# Fitting a helical minibinder to a bacterial DUF1801 protein

The site on this bacterial DUF1801 domain-containing protein posed a mixed chemical problem. Its strands and loops placed nonpolar and aromatic side chains among charged residues and exposed backbone, so a binder had to cover greasy surface without stranding polar groups. The starting design was a 93-residue minibinder that faced the site with two helices.

Target sequence: MATTRTRTSSRTKVTSGRSRRSGAPGDVDALLASLAHSQLDAIRRIRELVLGAHPNVVEEIKWNAPSFAVGEHFATFHLRGKQGVVLVMHFGAKKRAGAKRPAIADPTKLLEWLADDRATIRFVDLADVEAKRKAFVAVVRSWIAATMDVR

Starting binder: MTVRDVAGSIEFAAVFILNGAPPSDLVEILEDLEEEVRELLAEGLENEEERKRELRRKLREIYRLAEEQMRASGNEGYRRVLRKIEEIIRLLQ

Co-folded model of the target and the binder:
Amino acid sequence: MATTRTRTSSRTKVTSGRSRRSGAPGDVDALLASLAHSQLDAIRRIRELVLGAHPNVVEEIKWNAPSFAVGEHFATFHLRGKQGVVLVMHFGAKKRAGAKRPAIADPTKLLEWLADDRATIRFVDLADVEAKRKAFVAVVRSWIAATMDVR
Amino acid sequence: MTVRDVAGSIEFAAVFILNGAPPSDLVEILEDLEEEVRELLAEGLENEEERKRELRRKLREIYRLAEEQMRASGNEGYRRVLRKIEEIIRLLQ
């Protein structure tokens, strides 16, 4: 949120606001409702975990899906898989020149690497999200740190 | 730039085509992919004809996905996406 307050922490009060993201507050929820995805509860939980991983994470619709950014977008849902839920981890649409695979701590091997700067994480359902929760949050935090260290 | 890097970028594009991303966003992704292909070719490839065939096959697959999205959405802007994919395929002839 740009300049408006927050104290929402803040107790109350402040309301409501004026939060604007690219995508109004309900846009992601409206998109998900329109999809009739069989794993909406898992998707909602993944969103919670990613948003909670770092205070600077914002969510908006990008590439016709929920996507997460810390300045640059770093994670985006793949919504058209036939089973389960897939989250694409990346460093924005454009591959960075000369980029090497970042050092992402991933001891349980959640990441399936497509290229040096792009990987996917797959979940079967909500129970699978909960089973992988700690490892997933650790991977997300590591990816966010790599995103923020570049430039 | 390696063949694996380019193949991964094609798979990345496929995800967003399947999501039904706006054509202008897809063209941006494909322009970056085109640059990767030019870099790959400038460096030279071992087994060049085999590698080019592999990449063309993947590109034809995402062409079909984009055709399906155009048909499903009625969004004629996908013609720009299709033209860009064809341009990249031609680089690999």

All structures and binding outcomes here were predicted by computer, not measured.

## 1. Phe12 to Val, Asn19 to Trp and Asp32 to Glu

In the binder's first helix, Phe12 lay against target Val88, His90, Ala93 and Arg118, while Asn19 hydrogen-bonded to Asn64 and the backbone of Phe77 and Leu79. In its second helix, Asp32 touched target Lys94 and bonded to the Lys95 backbone. The variant with Val, Trp and Glu at these positions was predicted to bind far worse. It had no reliable pose, and the damage could not be assigned to one edit.

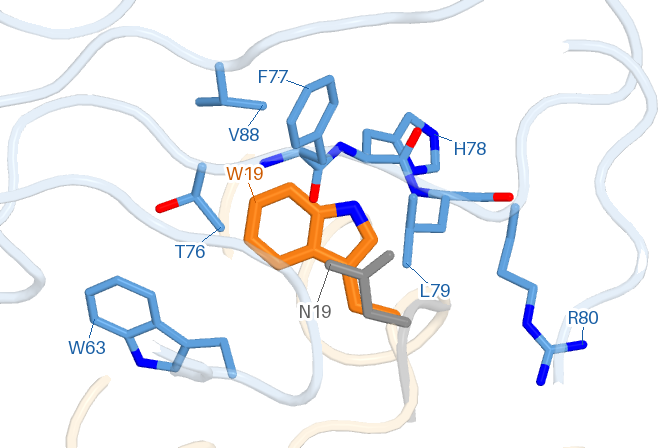
Asn19 to Trp, overlaid on the parent pose near target Trp63, Phe77 and Leu79, with the old side chain gray, the new one orange and target residues blue. Each close-up shows one of several predicted models, with close polar atoms joined by dashes; some don't hold up in repeat predictions, and the text doesn't count them.

## 2. Phe12 to Met

Methionine replaced the binder ring that touched target Val88, His90, Ala93 and Arg118. With this edit, engagement with the target was expected to be impaired. Met12 kept only His90 and Arg118, suggesting that a flexible chain covered this patch less fully than a flat ring.

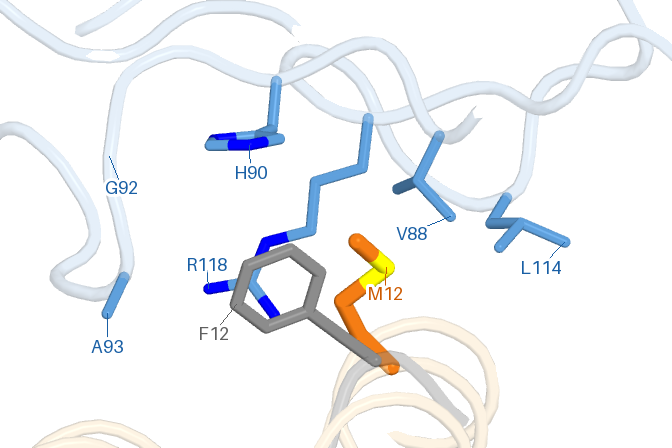
Phe12 to Met beside target Val88, His90, Ala93 and Arg118.

## 3. Phe16 to Asn

Binder Phe16, in the first helix, rested on target Trp63 and Thr76. Asparagine was modeled there, and it appeared to impair binding severely. No dependable pose emerged, but a small polar amide was probably a poor substitute for a ring against tryptophan.

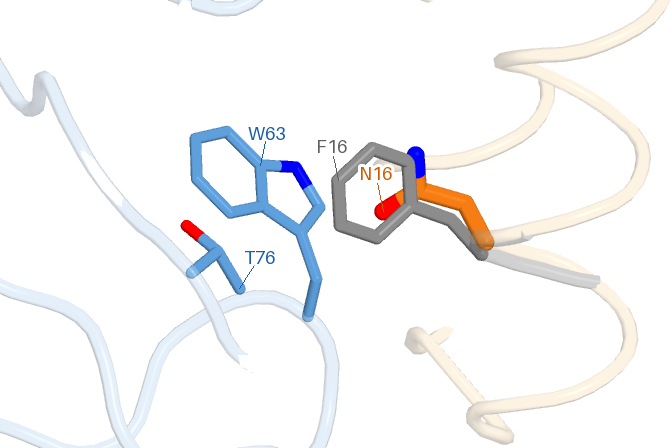
Phe16 to Asn, overlaid on the parent pose near target Trp63 and Thr76.

## 4. Phe12 to Glu

This edit put an acid where binder Phe12 met target Val88, His90, Ala93 and Arg118. The computed verdict on binding was much worse. The binder could not be placed with confidence. Any attraction to Arg118 presumably failed to repay the loss of the ring and the cost of burying a charge.

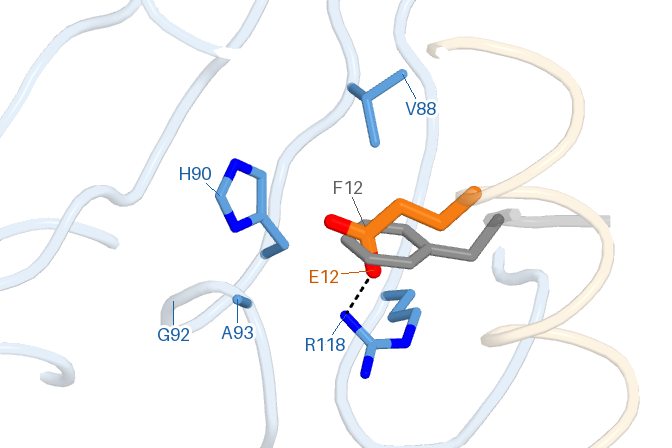
Phe12 to Glu beside target Val88, His90 and Arg118.

## 5. Glu11 to Ser

Binder Glu11, which only grazed target Leu114 from the first helix, became serine. Per the model, binding stayed about level with the parent sequence, which was retained. Ser11 made no lasting target contact, so the glutamate had probably contributed little.

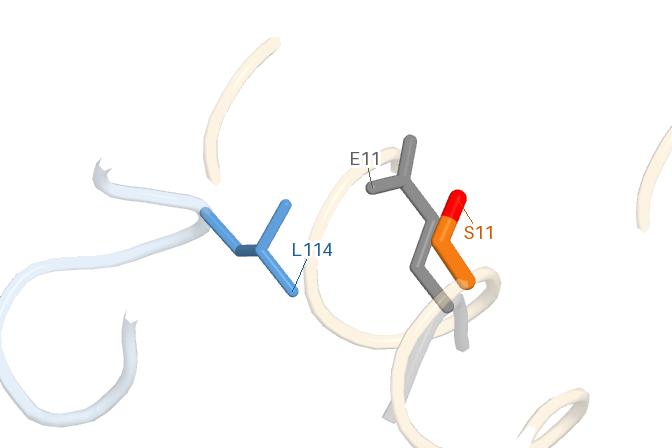
Glu11 to Ser near target Leu114.

## 6. Asp25 to Phe

Binder Asp25 leaned on target Trp63 from the second helix. The Phe25 variant was predicted to bind far worse. Without a trustworthy pose the cause remained uncertain, although the ring may have been too bulky or too nonpolar for this spot beside target Lys62.

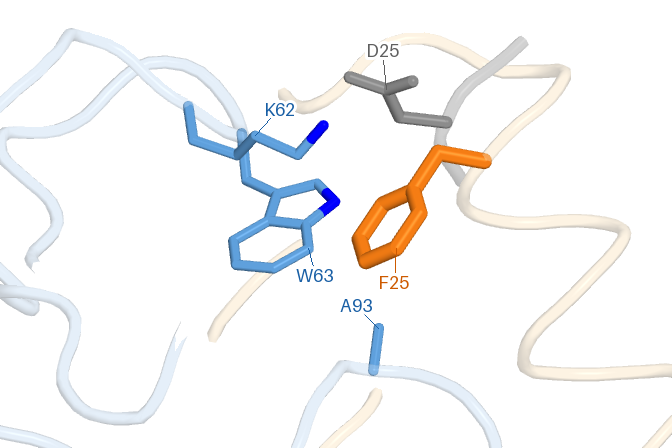
Asp25 to Phe near target Lys62, Trp63 and Ala93.

## 7. Val15 to Ile

Binder Val15, in the first helix, touched target His78. With isoleucine there, engagement was expected to be enhanced, and the variant became the parent sequence. Ile15 kept His78 and reached target Val88, while binder Glu11 settled against target Leu114. The extra carbon probably filled space that valine had left open.

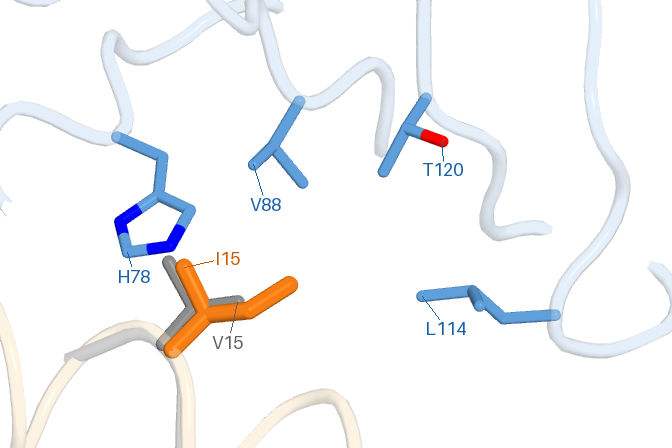
Val15 to Ile among target His78, Val88, Leu114 and Thr120.

## 8. Phe12 to Asn, Phe16 to Tyr and Asn19 to Tyr

In the new parent sequence, Phe12 touched target Val88, His90 and Arg118, Phe16 touched Trp63 and Thr76, and Asn19 bonded to Asn64, Phe77 and Leu79. Asn12, Tyr16 and Tyr19 were modeled together, and they appeared to impair binding greatly. No credible pose resulted. Lost packing and disrupted hydrogen bonds were plausible causes, but the trial could not separate them.

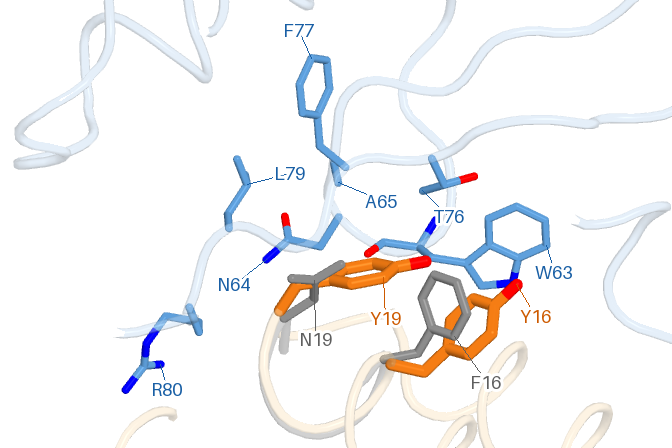
Asn19 to Tyr and Phe16 to Tyr, overlaid on the parent pose near target Trp63, Asn64, Thr76 and Phe77.

## 9. Phe12 to Met alongside Ile15

Methionine again replaced binder Phe12, which in this parent sequence lay on target Val88, His90 and Arg118. The verdict was a large drop in predicted binding. Met12 held His90 and Arg118 but lost Val88, as in trial 2. The larger neighbor at binder position 15 apparently could not make up for the ring.

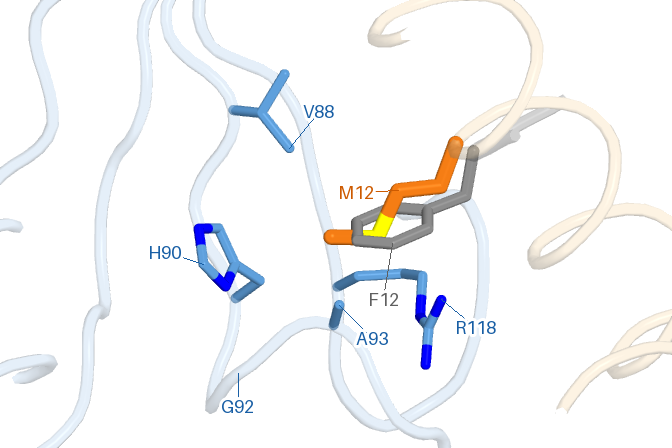
Phe12 to Met near target Val88, His90 and Arg118.

## 10. Asp5 to Met

Binder Asp5, early in the first helix, sat near the like charge of target Asp116 and was changed to methionine. Modeled binding moved downward relative to the parent sequence. Met5 only brushed target Lys95, Ala115 and Asp116. Removing an apparent repulsion did not help, and the contacts did not explain why.

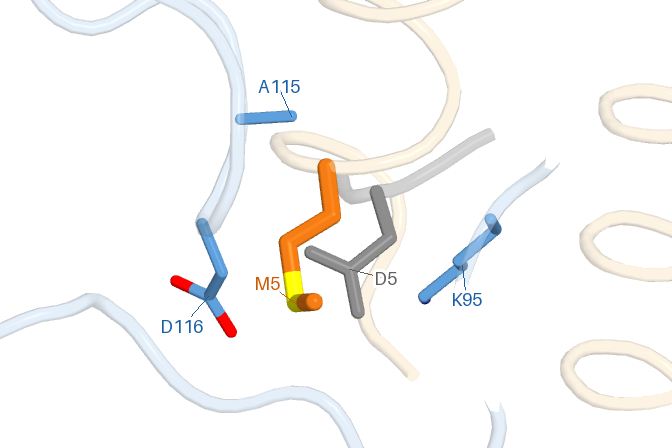
Asp5 to Met near target Lys95, Ala115 and Asp116.

## 11. Ser9 to Glu, Glu11 to Tyr and Ile15 to Gln

Along the binder's first helix, Ser9 hydrogen-bonded to target Arg118, Glu11 touched Leu114, and Ile15 touched His78 and Val88. The variant carrying Glu9, Tyr11 and Gln15 was predicted to bind worse.

Yet polar contacts were gained. Glu9 formed a salt bridge with target Arg118, Tyr11 kept Leu114 and bonded to Arg122, and binder Asn19 reached the target's Trp63 backbone. Gln15 stayed on His78, adding a backbone hydrogen bond, but lost Val88. That nonpolar packing may have been worth more than the new bonds, though no edit was isolated.

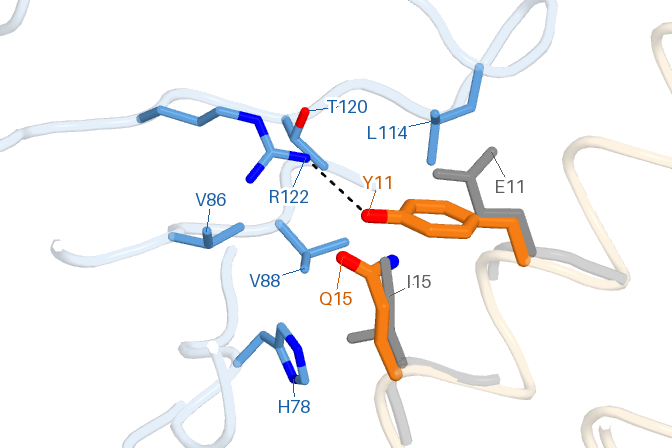
Ile15 to Gln and Glu11 to Tyr near target His78, Val88, Leu114 and Arg122.

## 12. Ala21 to Trp

Binder Ala21, in the loop between the two helices, sat against target Trp63. With tryptophan in its place, engagement was expected to be badly impaired. No pose was convincing, and the indole probably needed more room than the methyl group had occupied.

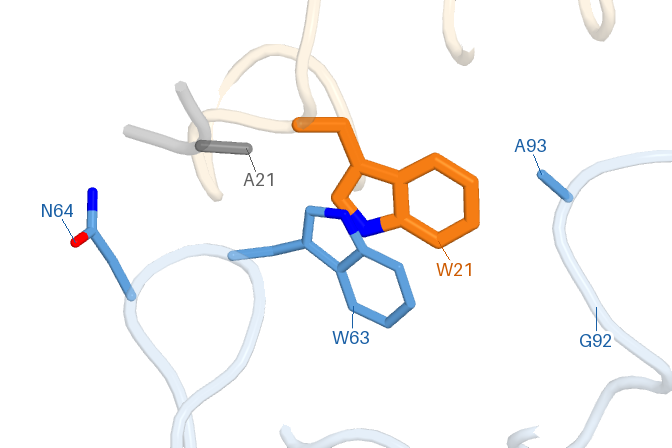
Ala21 to Trp near target Trp63, Asn64, Gly92 and Ala93.

## 13. Phe12 to Trp

A larger aromatic replaced binder Phe12 against target Val88, His90 and Arg118. As modeled, it appeared to impair binding. Trp12 kept those partners and added a hydrogen bond to the target's Ala93 backbone, but binder Phe16 lost target Thr76, and binder Asp5 moved away from target Asp116. The bigger ring may have nudged the helix out of its seat.

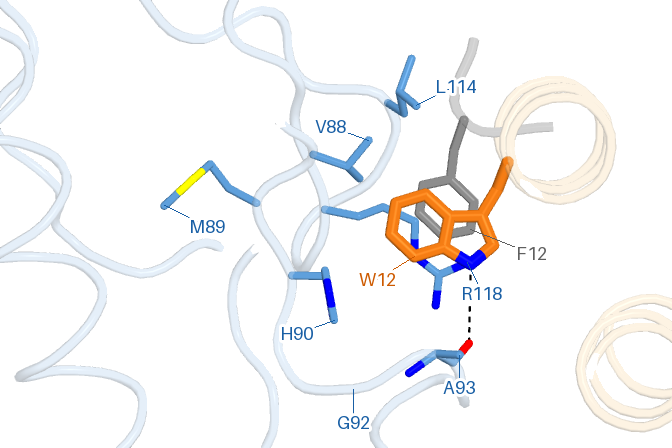
Phe12 to Trp beside target Val88, His90, Ala93 and Arg118.

## 14. Ile15 to Phe

Phenylalanine replaced binder Ile15, which touched target His78 and Val88. The computed verdict was improved binding, and this variant became the parent sequence. Phe15 kept both partners, reached target Leu114 and Thr120, and made a backbone hydrogen bond with His78. Binder Phe16 also gained target Val88, while binder Asn19 and Ile29 gained Trp63. The target's strands apparently offered room for a broad nonpolar side chain here.

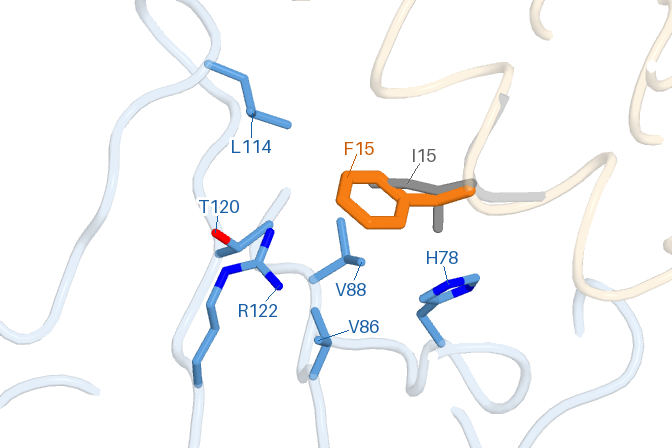
Ile15 to Phe among target His78, Val88, Leu114 and Thr120.

## 15. Phe15 to Ile, Asp25 to Glu and Leu45 to Glu

Binder Phe15 covered target His78, Val88, Leu114 and Thr120. Binder Asp25 touched target Trp63 and formed a salt bridge with Lys62, while Leu45, in a binder loop, had no lasting target contact. With Ile15, Glu25 and Glu45, predicted binding moved upward, and all three edits were kept.

Ile15 touched only His78 and Val88, and Glu45 stayed off the target. Glu25 lacked the salt bridge but lay along Lys62 and Trp63 and hydrogen-bonded to the Trp63 backbone. Because isoleucine had trailed phenylalanine in trial 14, one or both glutamates probably supplied the gain. The longer reach of Glu25 was a plausible reason, but it was never tested alone.

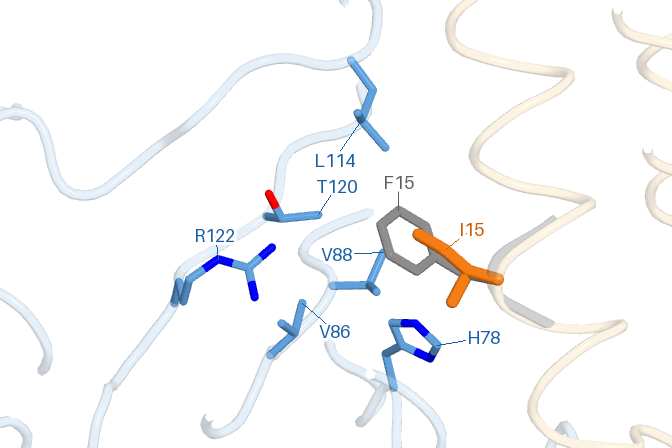
Phe15 to Ile among target His78, Val88, Leu114 and Thr120.

## What this target wanted from a binder

The best design came from trial 15 and was predicted to bind far better than the start. Its net edits were Val15 to Ile, Asp25 to Glu and Leu45 to Glu.

Final binder: MTVRDVAGSIEFAAIFILNGAPPSELVEILEDLEEEVRELLAEGEENEEERKRELRRKLREIYRLAEEQMRASGNEGYRRVLRKIEEIIRLLQ

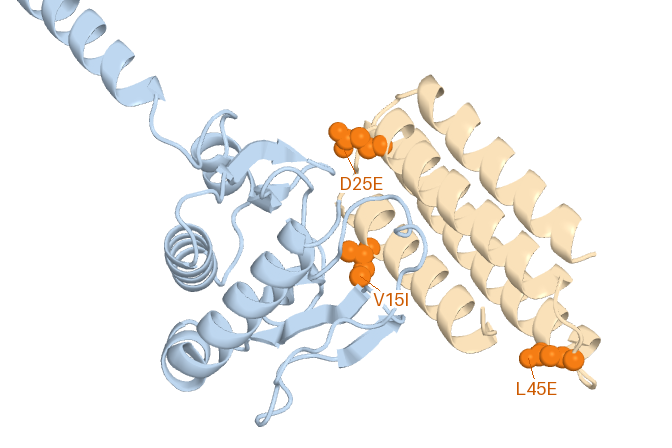
The final complex, with the target pale blue, the binder pale orange and side chains that differ from the start as orange spheres.

The predictions favored a nonpolar ridge on the binder's first helix. Phe12, on target Val88, His90 and Arg118, outperformed Met, Glu and Trp. Phe16, on target Trp63, Thr76 and Val88, far outperformed Asn. Position 15 favored a hydrophobe large enough to span target His78 and Val88. Phenylalanine beat isoleucine there in the direct comparison, but remained untried with the two new glutamates.

Polar contacts framed that ridge in the final model. Binder Asn19 bonded to the target backbone at Trp63, Phe77 and Leu79, and was replaced only in combinations, both of which fared badly. Binder Ser9, Asp32 and Glu36 engaged target Arg118, while binder Ala21, Pro22, Glu25 and Ile29 gathered around target Trp63.

The predictions favored keeping a small residue at binder position 21 and an acid at 25, and avoiding bulky aromatics at either. They also favored leaving Asp5 over changing it to Met, and gave no support to trading the ridge's nonpolar packing for extra hydrogen bonds.